# Mutating a minibinder against charged multivesicular body protein 2a

The binder covered a mostly helical surface of charged multivesicular body protein 2a from Rhabditomorpha, where a strip of hydrophobic side chains was bordered by charged and polar ones.

Target sequence: MDFLFGRRKTPAELLRQNQRALNKAIRELDRERARMEAQEKKIIADIKNMAKKNQMDSVKVMAKDLVRTRRYVKKFIMMKANIQVCKRIF

Starting binder, 68 residues: SDIDFKNIDFEKLSYDELMKVMKEVARKKGGKAGKILKSWIEILKDDKGKGPALMSASKKILKIIVLQ

The predicted pose of the binder on its target:
């Protein structure tokens, strides 16, 4: 009878452990992506409001923030895609 | 080997340390793992990569690739 303490993990156990870690990373990225997408929608609404008030200096600042936010969302999408590839390899 | 990857505390890596380790592992691993790491490096390099979620995911992936 093998004691569970100190025994080495089988290849199958290591694979399952790796899959759980990768799935957790995906959930973390999806959560952050959702937060950034909500921020994106808020910035768009704020830009529309400032444009109506002809506050074009504010619009310019918010537009830069929008570009940065969209770039960050794209990074989460790309990272998630890479994790899905890792799941198929490992 | 130059770096003992198995003794690295991945959770404590700074951005610069993470990038250095990722580049070295990508150089040594080759194949699909190397290609994945090179792609990650390019994603993280642009505009910063210092956000908590991207850093956390990168550390998890690097650890898995190293310990395979």
């Amino acid at each position: 009878m093998d004691f569970l303490f100190g025994r080495r993990k089988t290849p199958a156990e290591l694979l399952r452990q790796n899959q759980r870690a990768l799935n957790k990373a995906i959930r973390e990225l999806d959560r952050e992506r959702a937060r950034m997408e909500a921020q994106e929608k808020k910035i768009i609404a704020d830009i529309k409001n400032m444009a109506k008030k002809n506050q074009m200096d504010s619009v310019k600042v918010m537009a830069k923030d929008l570009v940065r936010t969209r770039r960050y969302v794209k990074k989460f999408i790309m990272m998630k895609a890479n994790i899905q590839v890792c799941k198929r390899i490992f | 080997s130059d770096i003992d990857f198995k003794n690295i505390d991945f959770e404590k890596l700074s951005y610069d340390e993470l990038m250095k380790v990722m580049k070295e592992v990508a150089r040594k691993k080759g194949g699909k793992a190397g290609k994945i790491l090179k792609s990650w490096i390019e994603i993280l390099k642009d505009d910063k990569g210092k956000g908590p979620a991207l850093m956390s995911a990168s550390k998890k992936i690097l650890k898995i690739i190293v310990l395979q």

The binder's second and third helices lay against this strip. All structures and binding outcomes here were computational estimates, and none was measured. Each mutant was made from, and compared with, the best design so far, called the incumbent.

## K32Y and S56K

Binder K32, in helix 2, touched target I89, while S56, in helix 3, hydrogen-bonded to target E28. Predicted affinity decreased when both were replaced. The tyrosine reached target V85 as well, and the new lysine formed a salt bridge with E28, but helix 2 lost a backbone hydrogen bond to target K75. Losses elsewhere may have outweighed the local gains.

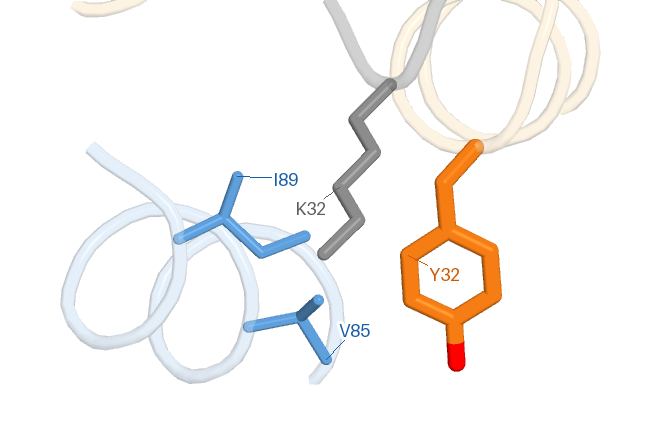
K32Y beside target V85 and I89, with the old side chain gray, the new one orange and target residues blue. Here and below, any dashes link polar atoms that lie close in one sampled model; only those that persist from model to model count as bonds in the text.

## I64L and Q68F

Binder I64, late in helix 3, contacted target N18, L22 and F90, and the terminal Q68 also met F90. This pair was expected to reduce affinity. The phenylalanine added target L14 and L15, while the leucine lost N18. Extra hydrophobic contact at the tail apparently could not offset an altered fit.

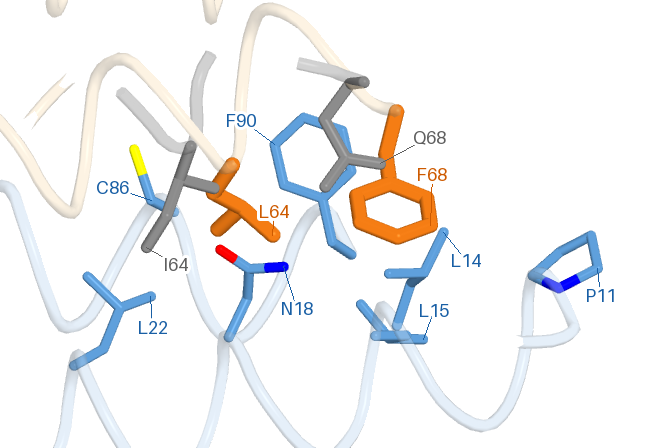
I64L and Q68F among target residues including L14, L15, N18, L22 and F90.

## I43R and K60M

Binder I43 rested against target K75, M78 and M79, while K60 touched target A25 and paired with E28. The predicted effect was negative. The arginine lost packing against K75, and the methionine gave up the salt bridge. Either loss, or placing charge beside the target's methionines, could have been responsible.

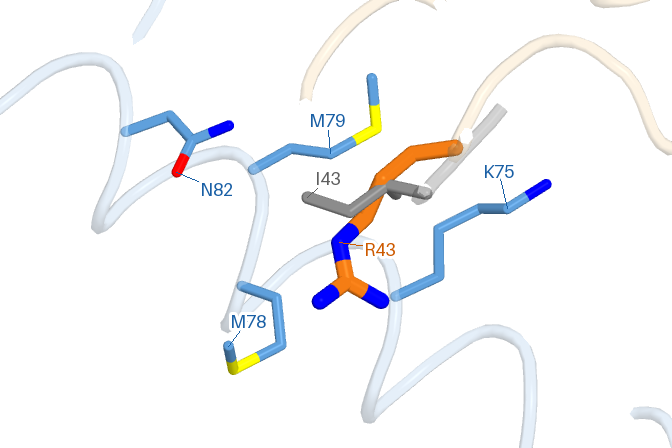
I43R with target K75, M78, M79 and N82.

## L54Y and I65F

In helix 3, binder L54 met target K75, F76 and M79, and I65 met target F90. With aromatic rings at both positions, predicted affinity fell. The tyrosine hydrogen-bonded to the backbone of target Y72 and the phenylalanine added target C86, so the new contacts did not explain the decline. Excess bulk was one possibility.

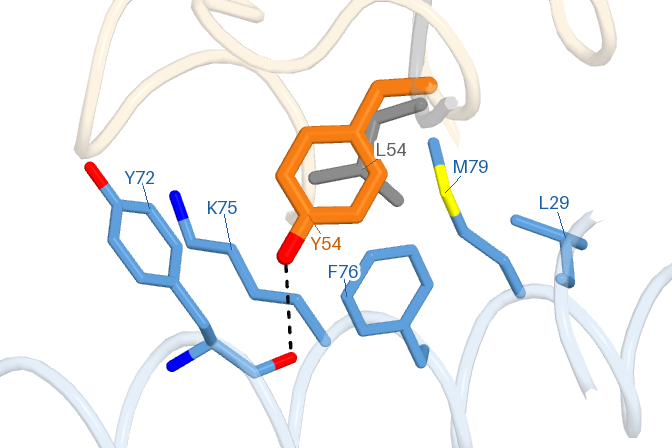
L54Y with target L29, Y72, K75, F76 and M79.

## A33E and I61V

Binder A33 only grazed target F90, whereas I61 sat against target L22, I83 and C86. Predicted affinity was essentially unchanged, and the incumbent stayed. The glutamate remained peripheral and the valine kept only I83, suggesting that the isoleucine's other contacts were dispensable.

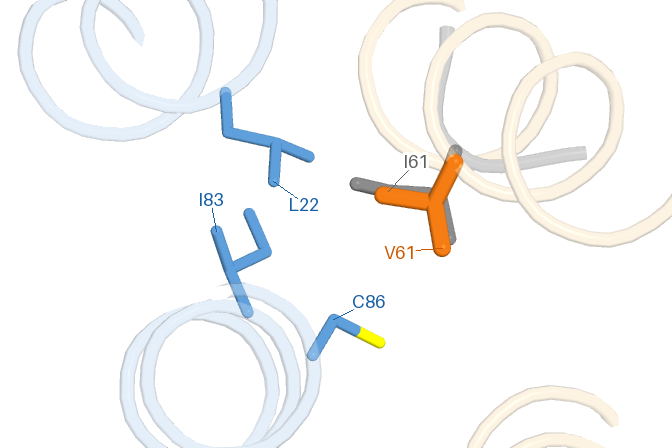
I61V with target L22, I83 and C86.

## I64V and I65Q

Both binder isoleucines contacted target F90, and I64 also reached target N18 and L22. Predicted affinity decreased sharply. No reliable binding arrangement emerged, leaving no contacts to interpret. A polar glutamine may have suited the phenylalanine ring poorly, although the mutations were not separated.

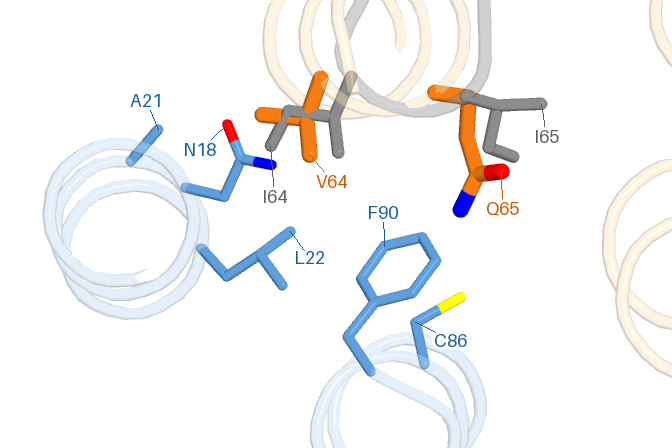
I64V and I65Q with target N18, A21, L22, C86 and F90.

## D46W

Binder D46, in helix 2, made only glancing contact with target R71 and K75. Tryptophan here was expected to reduce affinity greatly, and the complex could not be modelled with confidence. A small acidic side chain probably suited this positively charged edge better than a large neutral ring.

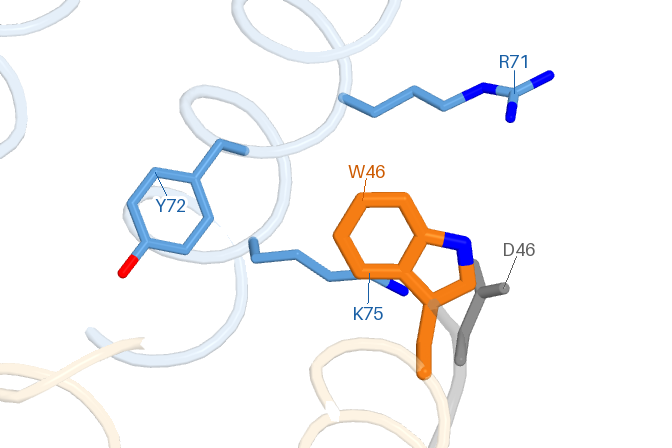
D46W with target R71, Y72 and K75.

## S39A and Q68T

Binder S39 hydrogen-bonded to target N82, and Q68 leaned on target F90. The predicted effect was neutral, so neither mutation was kept. The alanine lost the hydrogen bond, while the threonine retained F90 and added target L14. Either that bond contributed little or the tail compensated.

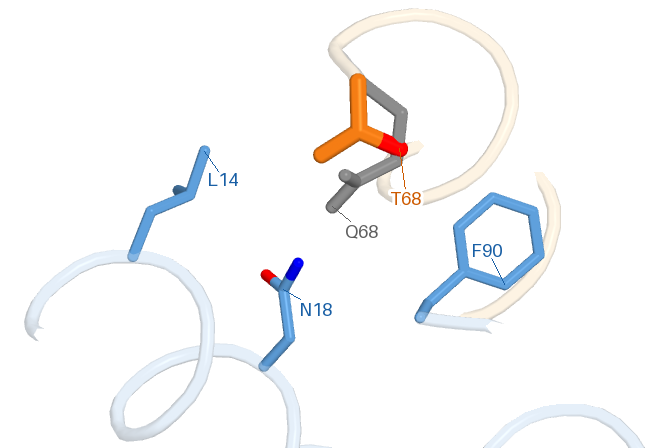
Q68T with target L14, N18 and F90.

## I43M

Binder I43 lay across target K75, M78 and M79. Methionine left predicted affinity about level and was not adopted. It preserved the backbone hydrogen bond to K75 and contact with both methionines, and reached target N82. A different hydrophobic side chain could apparently do the same job.

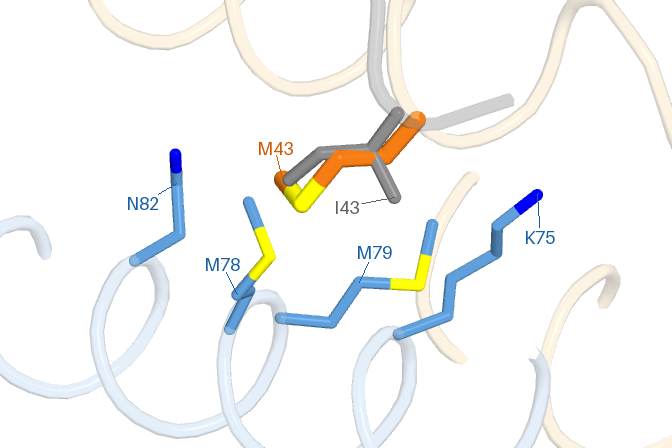
I43M with target K75, M78, M79 and N82.

## L54V

Binder L54 contacted target K75, F76 and M79. Shortening it to valine increased predicted affinity, and this mutant became the incumbent. The valine kept F76 and M79, while binder K60 gained target A21 and both S56 and K60 lost their polar bonds to target E28. A compact side chain may have let helix 3 settle better, consistent with the decline in the mutant carrying tyrosine here.

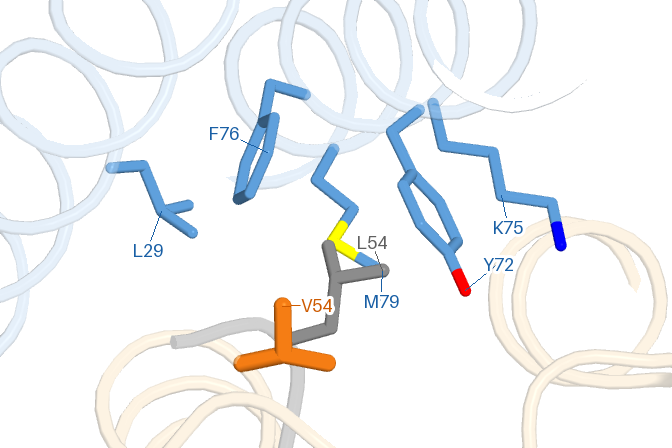
L54V with target L29, Y72, K75, F76 and M79.

## D47V and L67Q

In the new incumbent, binder D47 just brushed target Y72 and K75, and L67 had no consistent partner. The predicted effect was positive, and both mutations were carried forward. The valine rested against K75, the glutamine approached target L14 and N18, and binder A33 and I36 gained target F90. This comparison alone could not assign the credit.

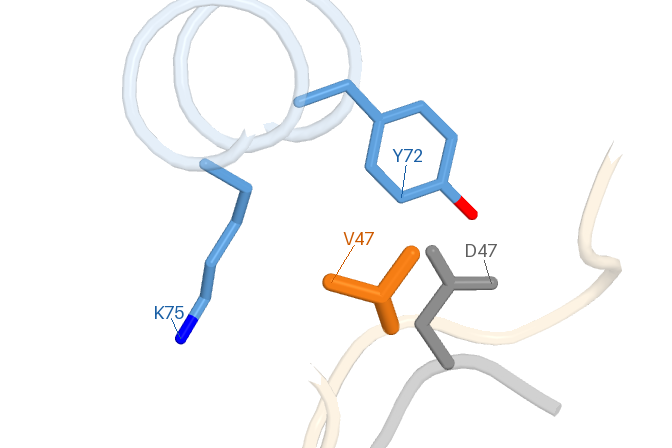
D47V with target Y72 and K75.

## V54L and I64V

Binder V54 touched target F76 and M79, and I64 touched target N18, L22 and F90. Together these mutations were expected to reduce affinity. The restored leucine added target Y72 and K75, while binder positions 33, 36 and 64 all lost F90. Undoing the favorable shortening at position 54 plausibly contributed.

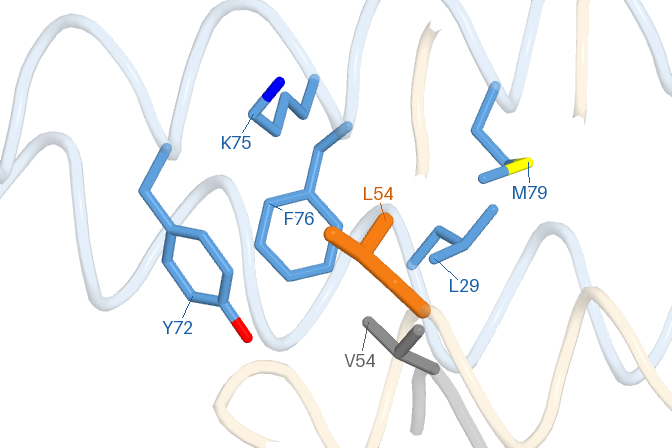
V54L with target L29, Y72, K75, F76 and M79.

## W40V and I64V

Binder W40, in helix 2, covered target M79, N82 and I83, while I64 still met target N18, L22 and F90. Predicted affinity increased, and both valines entered the incumbent. V40 kept M79 and N82, V64 added target C86, and binder A53, A57 and I61 gained target L29, M79 and I83, respectively. Removing the bulky tryptophan may have given helix 3 better access to the strip. Neither mutation was tried alone, however, and I64V had also appeared in unfavorable pairs.

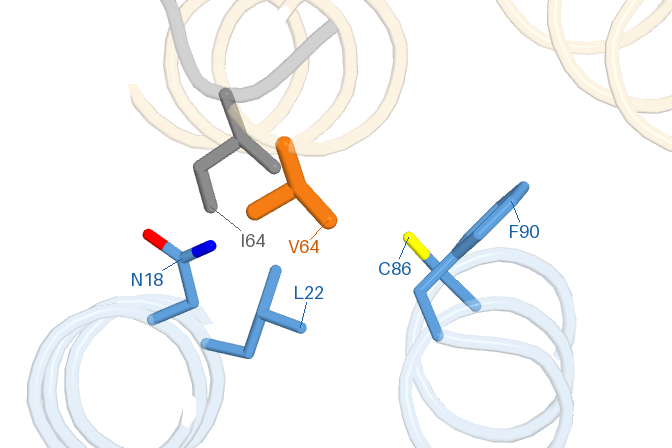
I64V with target N18, L22, C86 and F90.

## N7K and V47D

Binder N7 lay in a loop without lasting target contact, and V47 now touched target Y72 and K75. Little change in affinity was predicted, and the incumbent stood. The lysine found no partner, while the aspartate formed a salt bridge with K75. Charge pairing and hydrophobic contact seemed interchangeable here, hinting that L67Q had mattered in the earlier gain.

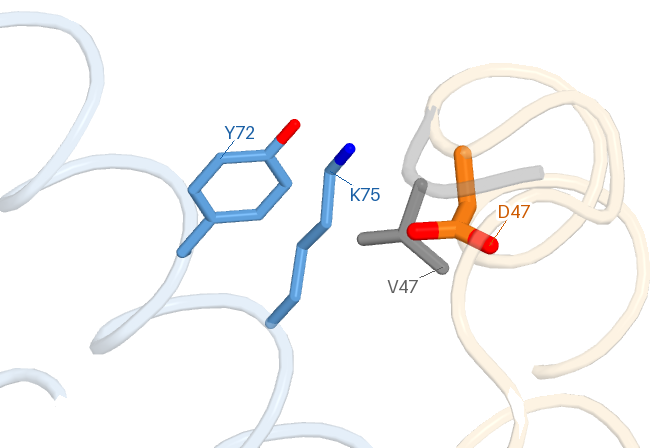
V47D with target Y72 and K75.

## M22Q and Q68N

Binder M22, in helix 1, had no persistent contact with the target, and Q68 touched target F90. This mutant's predicted affinity decreased. The asparagine retained F90, and the interface offered no clear explanation. Replacing methionine with a polar residue might have disturbed the binder's own packing.

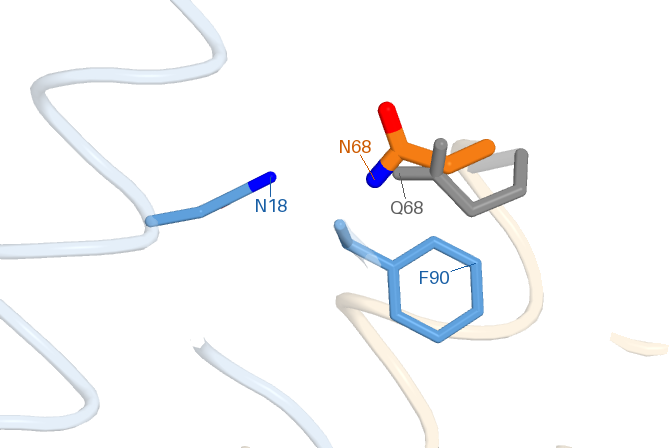
Q68N with target N18 and F90.

## Q68N

Binder Q68, next to target F90, was then shortened alone. The predicted effect was negligible, and the incumbent remained. The asparagine again held F90, which pointed to M22Q as the likelier cause of the preceding decline.

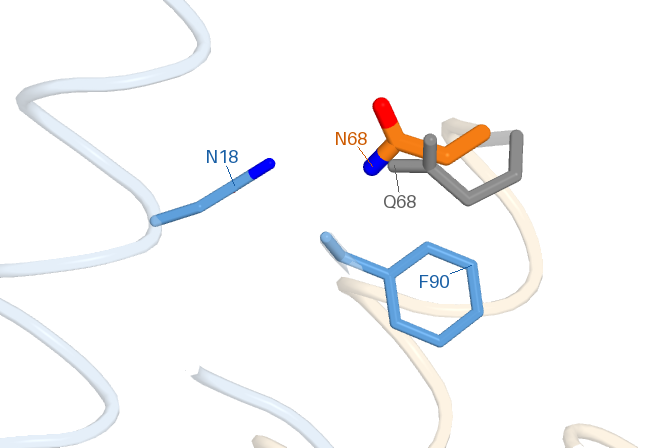
Q68N alone, with target N18 and F90.

## The resulting design

The best design carried W40V, D47V, L54V, I64V and L67Q. Together they were expected to enhance affinity greatly over the start, and the interface was modelled with confidence.

Final sequence: SDIDFKNIDFEKLSYDELMKVMKEVARKKGGKAGKILKSVIEILKDVKGKGPAVMSASKKILKVIVQQ

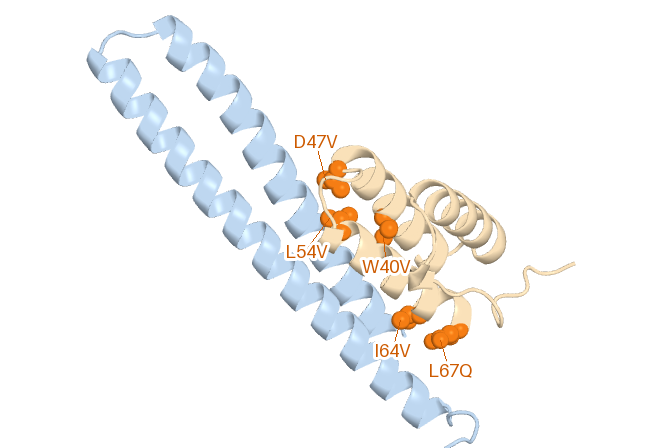
The final complex, with the target pale blue, the binder pale orange and side chains that differ from the start as orange spheres.

## What this target wanted from a binder

The predictions favored modestly sized hydrophobic side chains along the strip. On binder helix 2, I36 met target V85, while V40 and I43 covered target M79 and its neighbors. On helix 3, A53, V54, A57 and I61 met target L29, F76, M79 and I83, respectively, and V64 and I65 shared target F90. Valine at position 54 was the only predicted improvement isolated by a single mutation.

At the borders, the favored design used polar side chains: binder D46 paired with target K75, and S39, S56 and Q67 hydrogen-bonded to target N82, E28 and N18, respectively. Binder position 43 tolerated methionine, 47 took valine or aspartate, and 68 accepted smaller polar residues.

The predictions argued most directly against tryptophan at binder position 46. Less certainly, because the mutations came in pairs, they disfavored aromatic rings at 32, 54, 65 and 68, arginine at 43, and glutamine at 22 or 65. Added contacts often accompanied lower predicted affinity, so the fit of both helices appeared to matter more than the reach of any one side chain.